Client: The target is a kinase from Bacillales, with this sequence: MVDQLKVNGIVYARYKTGEYIARIIELDDSQAVVEILAVVTHPTQGDLHHPHDVNVPLFHQRKALSFHEKARVRLHSCKPFDKDTIPDFKGSLKSALEKIYSKLEKSDDAWSRESIKQLRDLENDYFKKPY
The starting binder, which serves as the first template, is: QSRFYELMEESIYLIYDMFGEDDPEVRSFIRRFYEWALKNEAEGIRFFYYLDRLNQAQVDELKEMIQSGASVEDIYRWLKSQ

Co-folded model of the target and the binder:
Amino acid sequence: MVDQLKVNGIVYARYKTGEYIARIIELDDSQAVVEILAVVTHPTQGDLHHPHDVNVPLFHQRKALSFHEKARVRLHSCKPFDKDTIPDFKGSLKSALEKIYSKLEKSDDAWSRESIKQLRDLENDYFKKPY
Amino acid sequence: QSRFYELMEESIYLIYDMFGEDDPEVRSFIRRFYEWALKNEAEGIRFFYYLDRLNQAQVDELKEMIQSGASVEDIYRWLKSQ
């Protein structure tokens, strides 16, 4: 438990392989409800039970949480936000995608290539304008 | 049966939310946990509940055990004793 976490406080929060900047809306002894403000790390693609394995019945595509989406997170997965400004959500999502692409491109295996394919599909969905 | 798989997935998310997914030792532990839990379903369910109640000092100790290559069984016994 981190004593400096407060309602309306801003945190870095890990959630289901992603990391976000978020505002605490509700707080209890073990958990917080947070509202997503920016993406720090895009979620990992593929089966969690078989990490880094492409030979699975379904290769899982995993979206980042959306702007202002609410999520329940564990307090041990939160840290106080320590920067002067919160990045713009859309820009942060683009930066998080660039970061995970960069990491995956360092690995030359089937899992990394399939992960990049899934992320490109997600990228099209994130930035496709509604008509 | 579906409750078991749900709690296994929740345990995996908790471990990744504690430690991040970039560490090969954490990923190796996840694979070993999955295999162990399939053979030890009651203990796998309990693993989730023990894991879910850890405080930060205990999370730090868990990280050290995973990185030192502790077996899933040894970690389960440690969790149970907390």
Everything said here about structure and binding comes from a structure prediction model; no assay has measured any of it. In the computational model, does p.Leu79Ile tighten or loosen the complex with the target?

Consultant: Neither; the modelled complex is essentially unchanged, and the template stays as it is. Residue 79 lies in the binder's last helix, where neither Leu nor Ile makes a steady contact with the target. The two side chains are also close in size and equally greasy, so a neutral result is unsurprising.

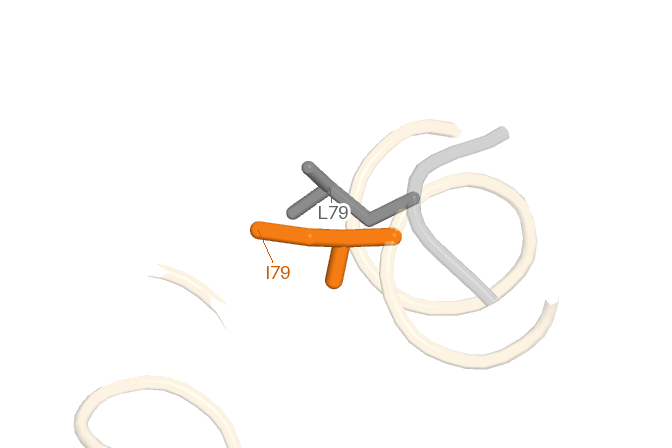
The p.Leu79Ile change, with the old side chain in gray and the new one in orange; no target residue is close enough to be drawn in blue. Here and below, any dashes link polar atoms that lie close in one sampled model; the discussion ignores those that don't recur across predictions.

Client: Say we engineer p.Asp17Gly + p.Phe19Asn + p.Ile30Phe into the binder. Gain, loss, or no real change in binding?

Consultant: A predicted loss, so the template is kept. In the template, Asp17 on the first helix packs on target Arg14 and Tyr15. Its side chain hydrogen-bonds to the backbone of Lys16, and its own backbone bonds to Ser77. Gly17 only grazes Arg14. Asn19 loses a slight touch on Arg14, and Phe30, on the second helix, trades packing on Pro51 for faint contact with Leu48 and His49. Gly has no side chain to replace Asp17's bond, which may contribute, but the three changes can't be separated.

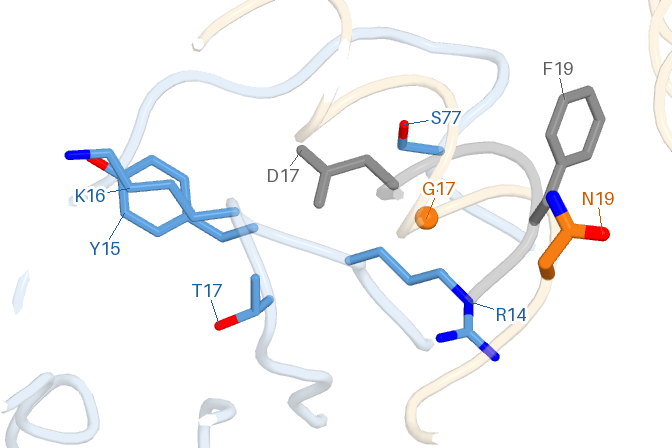
The p.Asp17Gly and p.Phe19Asn changes, near target residues Arg14, Tyr15, Lys16, Thr17 and Ser77.

Client: Would p.Met8Pro + p.Leu14Gln + p.Asp52Glu make the binder better?

Consultant: Probably not; it looks worse, and the template stands. Yet the direct contacts hold up well. Gln14 still packs on target Arg74, as Leu14 does. Glu52, on the third helix, keeps Asp52's salt bridge with Arg74 and adds a hydrogen bond to target Gln31. Met8's light touch on His49 disappears with Pro8. Proline tends to disrupt helices, and position 8 is within the first one, so that is a plausible cause, though this mutant doesn't isolate it.

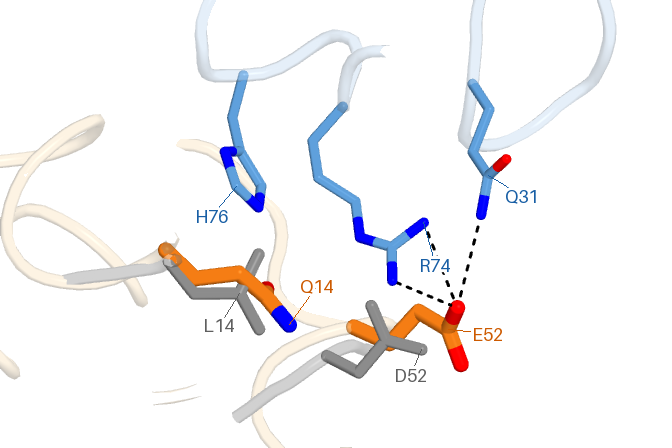
The p.Leu14Gln and p.Asp52Glu changes, near target residues Gln31, Arg74 and His76.

Client: Does the p.Tyr13Phe + p.Arg27Ile + p.Asp74Glu mutant still hold onto the target as well as before?

Consultant: Yes, about as well, by prediction; the template doesn't change. Tyr13, on the first helix, packs on target Lys16 and Leu48. Phe13 keeps both and reaches Thr17 and Arg62 too. On the second helix, Arg27 packs on and hydrogen-bonds to His52, while Ile27 packs on Pro51 instead. Residue 74 has no steady contact either way. Phe keeps the aromatic ring of Tyr, which probably helps position 13 stay in place.

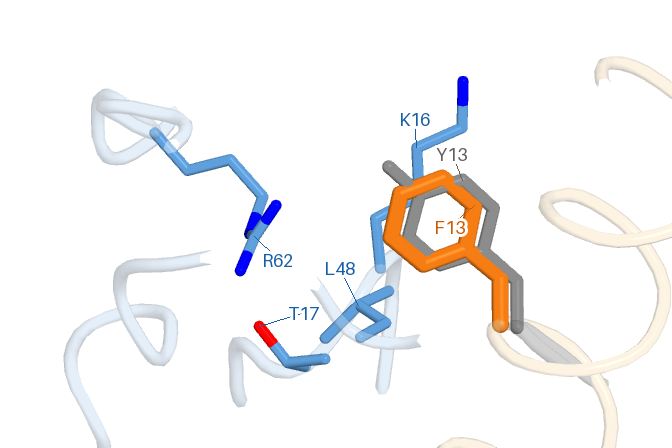
The p.Tyr13Phe change, near target residues Lys16, Thr17, Leu48 and Arg62.

Client: I would be grateful to learn whether the p.Val59Ser mutant is expected to keep, gain or lose binding to the target.

Consultant: It is likely to keep it, with no real shift, so the template remains. Val59 sits on the fourth helix against target His76, and Ser59 packs there as well. Elsewhere, Glu10 gains a salt bridge with Lys16 and Tyr13 a hydrogen bond to Arg62, but Glu9 comes near Asp47, which carries the same negative charge. Both side chains at 59 are small, which may be why the swap costs little.

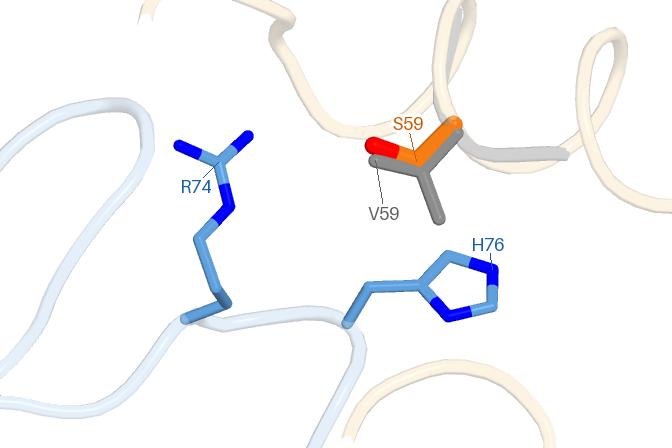
The p.Val59Ser change, near target residues Arg74 and His76, with the old binder laid onto the new pose.

Client: Does p.Glu21Asp + p.Arg27Glu + p.Ile30Leu strengthen the binding of the binder to the target?

Consultant: No, predicted binding stays about the same, and so does the template. Asp21, in the loop after the first helix, keeps Glu21's hydrogen bond to target Thr44, as its matching charge would suggest. Glu27 merely brushes His52, and Leu30 loses Ile30's packing on Pro51. Arg31's side chain also gives up its bond to the backbone of Pro51. In return, Tyr5's backbone bonds to His49 and Glu9 packs there, which could offset those losses.

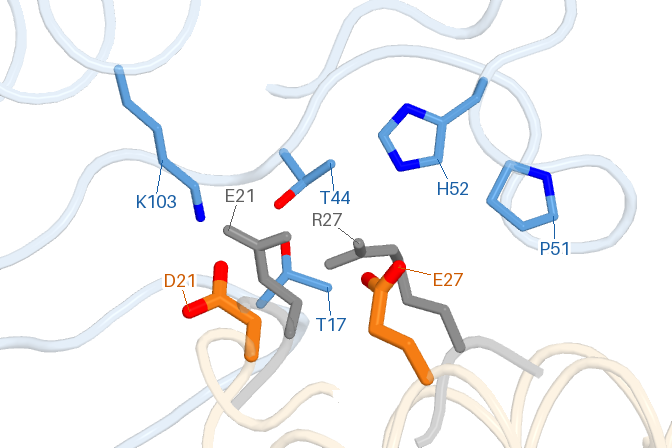
The p.Glu21Asp and p.Arg27Glu changes, near target residues Thr17, Thr44, Pro51, His52 and Lys103.

Client: In the computational model, does p.Arg27Lys tighten or loosen the complex?

Consultant: Neither, to any real degree; the template holds its place. Arg27 packs on and hydrogen-bonds to target His52, whereas Lys27 makes no steady contact at all. The positive charge is retained but the contact isn't, so the model seems to place little weight on what Arg27 does there.

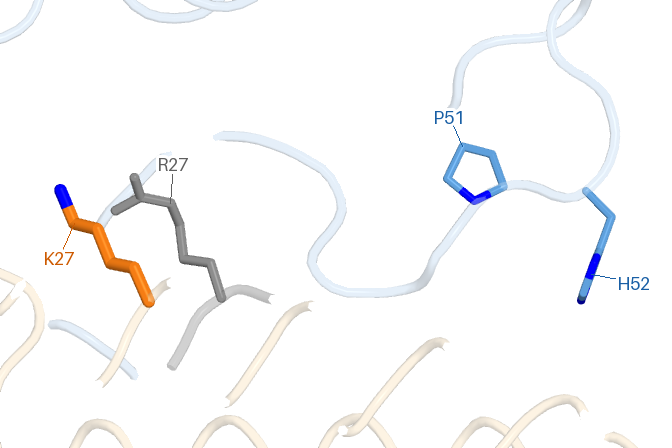
The p.Arg27Lys change, near target residues Pro51 and His52.

Client: Say we engineer p.Ile12Val into the binder. Gain, loss, or no real change?

Consultant: No real change is predicted, and the template is retained. Ile12, on the first helix, packs on target Leu48 and His49. Val12 keeps Leu48 but lets go of His49, as a slightly smaller side chain might. The greasy contact with Leu48 survives, which is probably enough here.

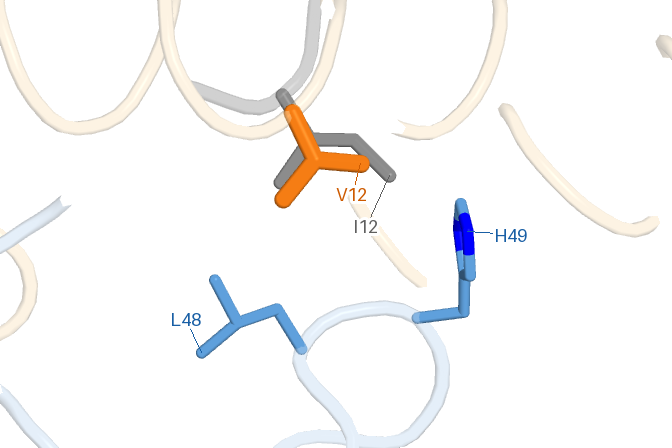
The p.Ile12Val change, near target residues Leu48 and His49.

Client: Would p.Ile12Leu + p.Tyr13Arg + p.Asp17Ser make the binder better?

Consultant: Probably not; it looks far worse, and the template is untouched. The model can't settle on a trustworthy placement for this mutant, so its new contacts can't be read. What is at stake is clear: Ile12 on Leu48 and His49, Tyr13 on Lys16 and Leu48, and Asp17's packing and hydrogen bonds around Arg14, Tyr15, Lys16 and Ser77. Arg13 would put a positive charge near the target's Lys16, a likely source of repulsion, but the blame can't be divided among the three.

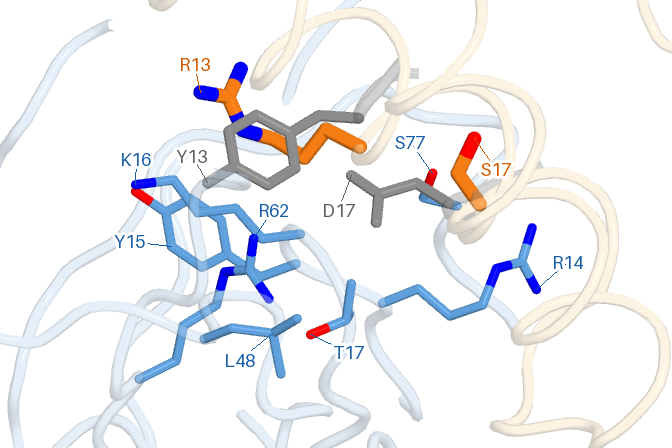
The p.Tyr13Arg and p.Asp17Ser changes, near target residues Arg14, Tyr15, Lys16, Thr17, Leu48, Arg62 and Ser77.

Client: Does the p.Leu14Gln + p.Asp17Ala mutant still hold onto the target as well as before?

Consultant: No, it is predicted to hold on less well, so the template carries on. Again the pose is too uncertain to read contacts from. In the template, Leu14 packs on target Arg74, and Asp17's side chain bonds to the backbone of Lys16. Ala17 can't make a side-chain hydrogen bond, which may matter, though Gln14 could share the responsibility.

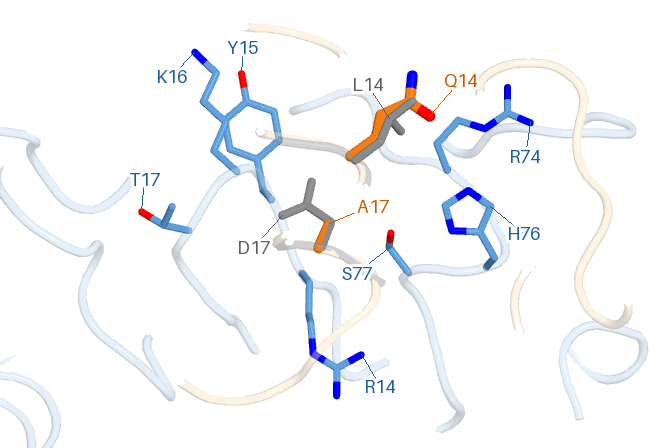
The p.Leu14Gln and p.Asp17Ala changes, near target residues Arg14, Tyr15, Lys16, Thr17, Arg74, His76 and Ser77.

Client: I would like to know whether the p.Tyr16His + p.Asp17Ser + p.Phe19Leu mutant is expected to keep, gain or lose binding.

Consultant: It is likely to lose a great deal of binding, and the template stays. No reliable pose emerges here either. Tyr16 normally packs on target Thr17 and Leu48, beside Asp17 and its hydrogen bonds, while Phe19 only skims Arg14. Ser17 lacks the negative charge that Asp17 holds close to Arg14, one possible reason among three entangled changes.

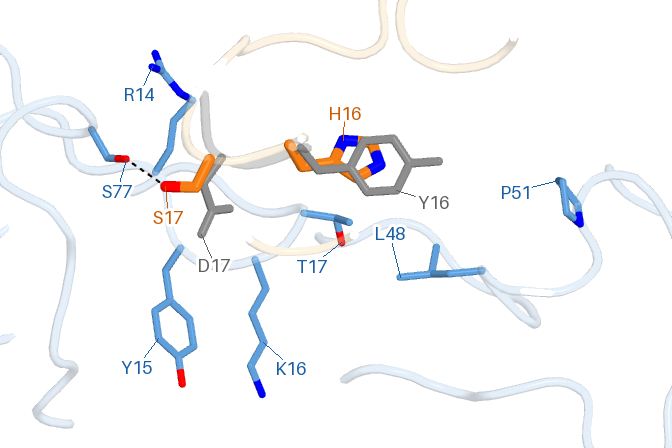
The p.Tyr16His and p.Asp17Ser changes, near target residues Arg14, Tyr15, Lys16, Thr17, Leu48, Pro51 and Ser77.

Client: Does p.Leu14His + p.Arg31Gln strengthen the binding?

Consultant: No, it is predicted to stay about the same, and the template is kept. His14 still packs on target Arg74, as Leu14 does. On the second helix, Arg31's side chain bonds to the backbone of Pro51, and Gln31 has only a faint touch on His49 instead. The preserved packing at 14 may help explain the steady result.

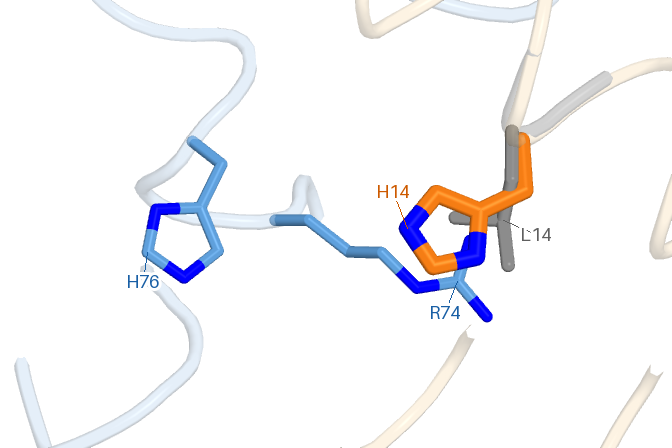
The p.Leu14His change, near target residues Arg74 and His76.

Client: In the computational model, does p.Glu21Ser + p.Tyr34Leu + p.Gln56Val tighten or loosen the complex?

Consultant: It tightens the modelled complex, and this mutant becomes the new template. Ser21 actually gives up Glu21's hydrogen bond to target Thr44. Leu34, on the second helix, keeps Tyr34's packing on His49 but not on His50. On the fourth helix, Gln56 hardly meets His76, while Val56 packs on both Val2 and His76. Tyr5 and Glu9 also pack on His49, and Asp17's backbone bonds to Arg14. Greasy Val56 against Val2 is a likely contributor, but the three changes arrive together.

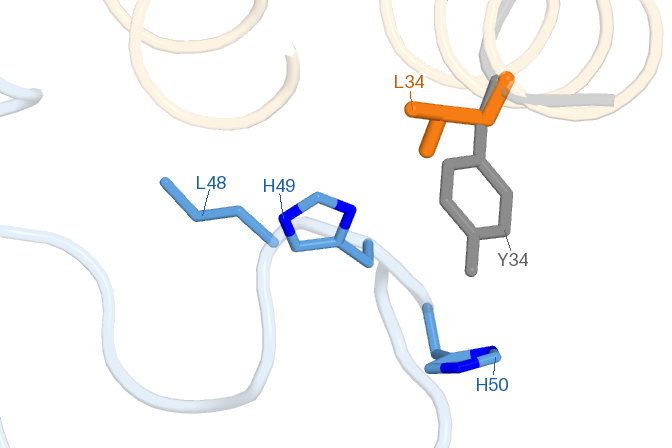
The p.Tyr34Leu change, near target residues Leu48, His49 and His50.

Client: Say we engineer p.Arg27Leu into that new template. Gain, loss, or no real change?

Consultant: A predicted gain, and since this is a single change, the credit is its own. The mutant becomes the template. The contacts explain little of it: Arg27 packs on target His52, and so does Leu27. The one addition is Tyr16, on the first helix, packing on Leu48.

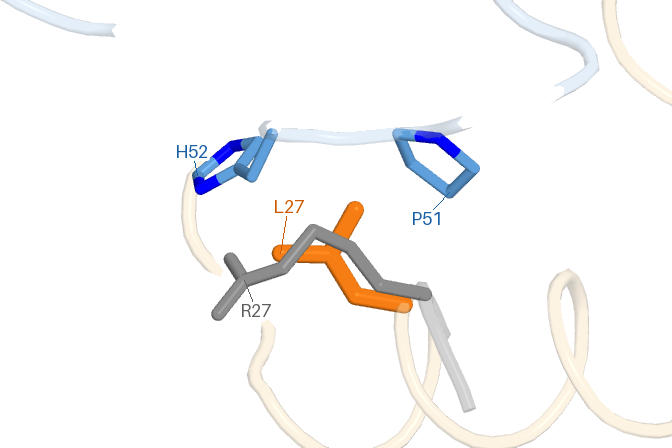
The p.Arg27Leu change, near target residues Pro51 and His52.

Client: Would p.Tyr5Phe + p.Tyr13Thr + p.Tyr16Met make the binder better?

Consultant: Probably not; it looks about unchanged, so the template stays. Phe5 packs on target His49 just as Tyr5 does. Thr13 keeps Lys16 but drops Thr17 and Leu48, and Met16 only skims the surface where Tyr16 packs on Thr17 and Leu48. Leu27 also leaves His52, and two binder contacts are lost: Asp22's salt bridge with Lys103 and Arg31's bond to the backbone of Pro51. Against that, Glu9 packs on Leu48 and its side chain bonds to the backbone of Leu48 and His49, which perhaps makes up the difference.

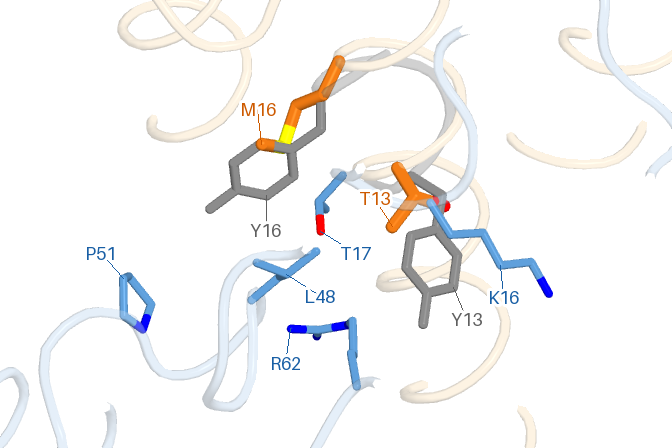
The p.Tyr13Thr and p.Tyr16Met changes, near target residues Lys16, Thr17, Leu48, Pro51 and Arg62.

Client: Does the p.Tyr13Phe + p.Ser21Met mutant still hold onto the target as well as before?

Consultant: Yes, and far better, by prediction; it takes over as the template. Phe13 keeps Tyr13's packing on target Lys16, Thr17 and Leu48 and adds Arg62. In the loop, Ser21 touches nothing steadily, while Met21 packs on Thr17. Met8 now packs on His49, and Glu9's side chain bonds to the backbone of Leu48, though it also nears like-charged Asp47. Tyr16 loses its packing on Thr17 and Leu48, and Asp17 its side-chain bond to the backbone of Thr17. Met21's longer, greasier side chain probably helps, but its share can't be split from Phe13's.

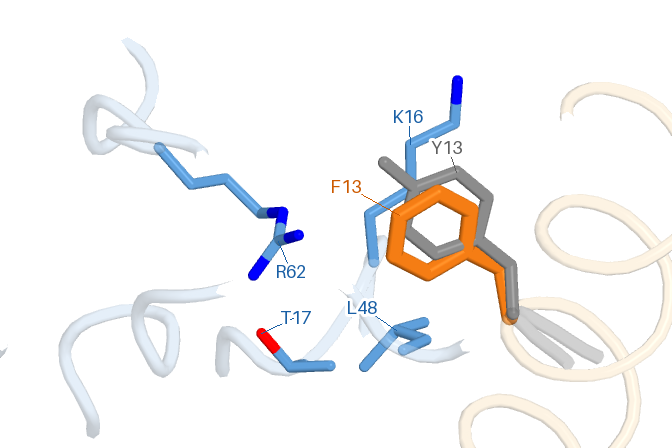
The p.Tyr13Phe change, near target residues Lys16, Thr17, Leu48 and Arg62.

Client: Is the p.Gln1Gly + p.Asn55Thr + p.Val56Asp mutant expected to keep, gain or lose binding?

Consultant: It is likely to lose much of it, and the template remains. Residue 1 has no steady contact before or after, and residue 55 just grazes target Arg74 either way. Val56 packs on Val2 and His76; Asp56 gains a salt bridge with Arg74 and a hydrogen bond to His76 but leaves Val2. Leu14 also comes off Arg74, and Glu9 loses its hydrogen bonds to His49. A charged side chain is a poor match for greasy Val2, which may outweigh the new bonds, though the trio isn't separated.

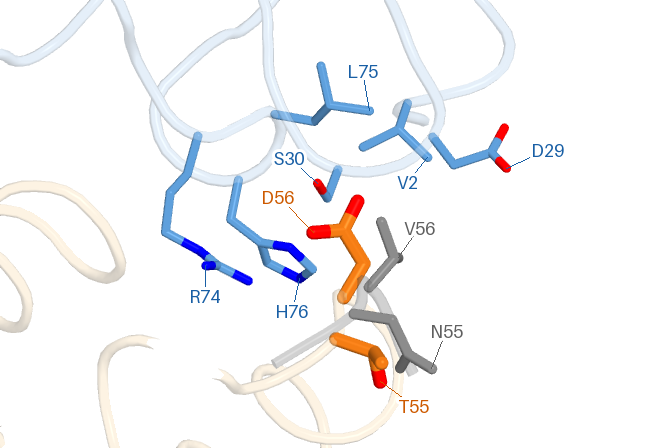
The p.Asn55Thr and p.Val56Asp changes, near target residues Val2, Asp29, Ser30, Arg74, Leu75 and His76.

Client: Which design comes out best overall?

Consultant: The current template, predicted to bind far better than the starting binder. It carries p.Tyr13Phe, p.Glu21Met, p.Arg27Leu, p.Tyr34Leu and p.Gln56Val: QSRFYELMEESIFLIYDMFGMDDPEVLSFIRRFLEWALKNEAEGIRFFYYLDRLNVAQVDELKEMIQSGASVEDIYRWLKSQ

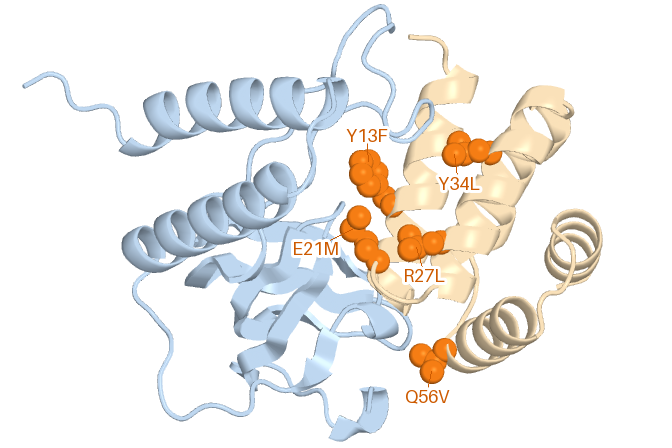
The whole complex, target in pale blue and binder in pale orange, with the side chains that differ from the start as orange spheres.

Client: So what does this target want from a binder?

Consultant: The predictions favor a first helix that carries most of the interface. Keep Asp17: its side chain bonds to the backbone of Lys16, and all four mutants that replace it, with Gly, Ala or Ser, look worse, though always alongside other changes. At 13, favor an aromatic, especially Phe, over Lys16, Thr17, Leu48 and Arg62; Thr is tolerated in one combination, while Arg appears in a very poor one. At 12, a branched greasy residue, Ile or Val, suits Leu48. At 14, Leu packs on Arg74; His passes in a pair, but Gln appears only in weaker mutants.

Around that helix, the predictions favor greasy side chains: Met21 on Thr17, Leu34 on His49 and Pro51, and Val56 on Val2 and His76. Of these, none is tested alone. Leu27 is, and it helps, whereas Lys27 alone, and Ile27 or Glu27 in combinations, bring no gain on the earlier template. Val59 can become Ser at little cost.

Avoid Asp at 56, and be wary of Pro at 8, remembering that each is seen only in company. New polar bonds don't guarantee a gain: Asp56 makes two, and its mutant still looks far worse.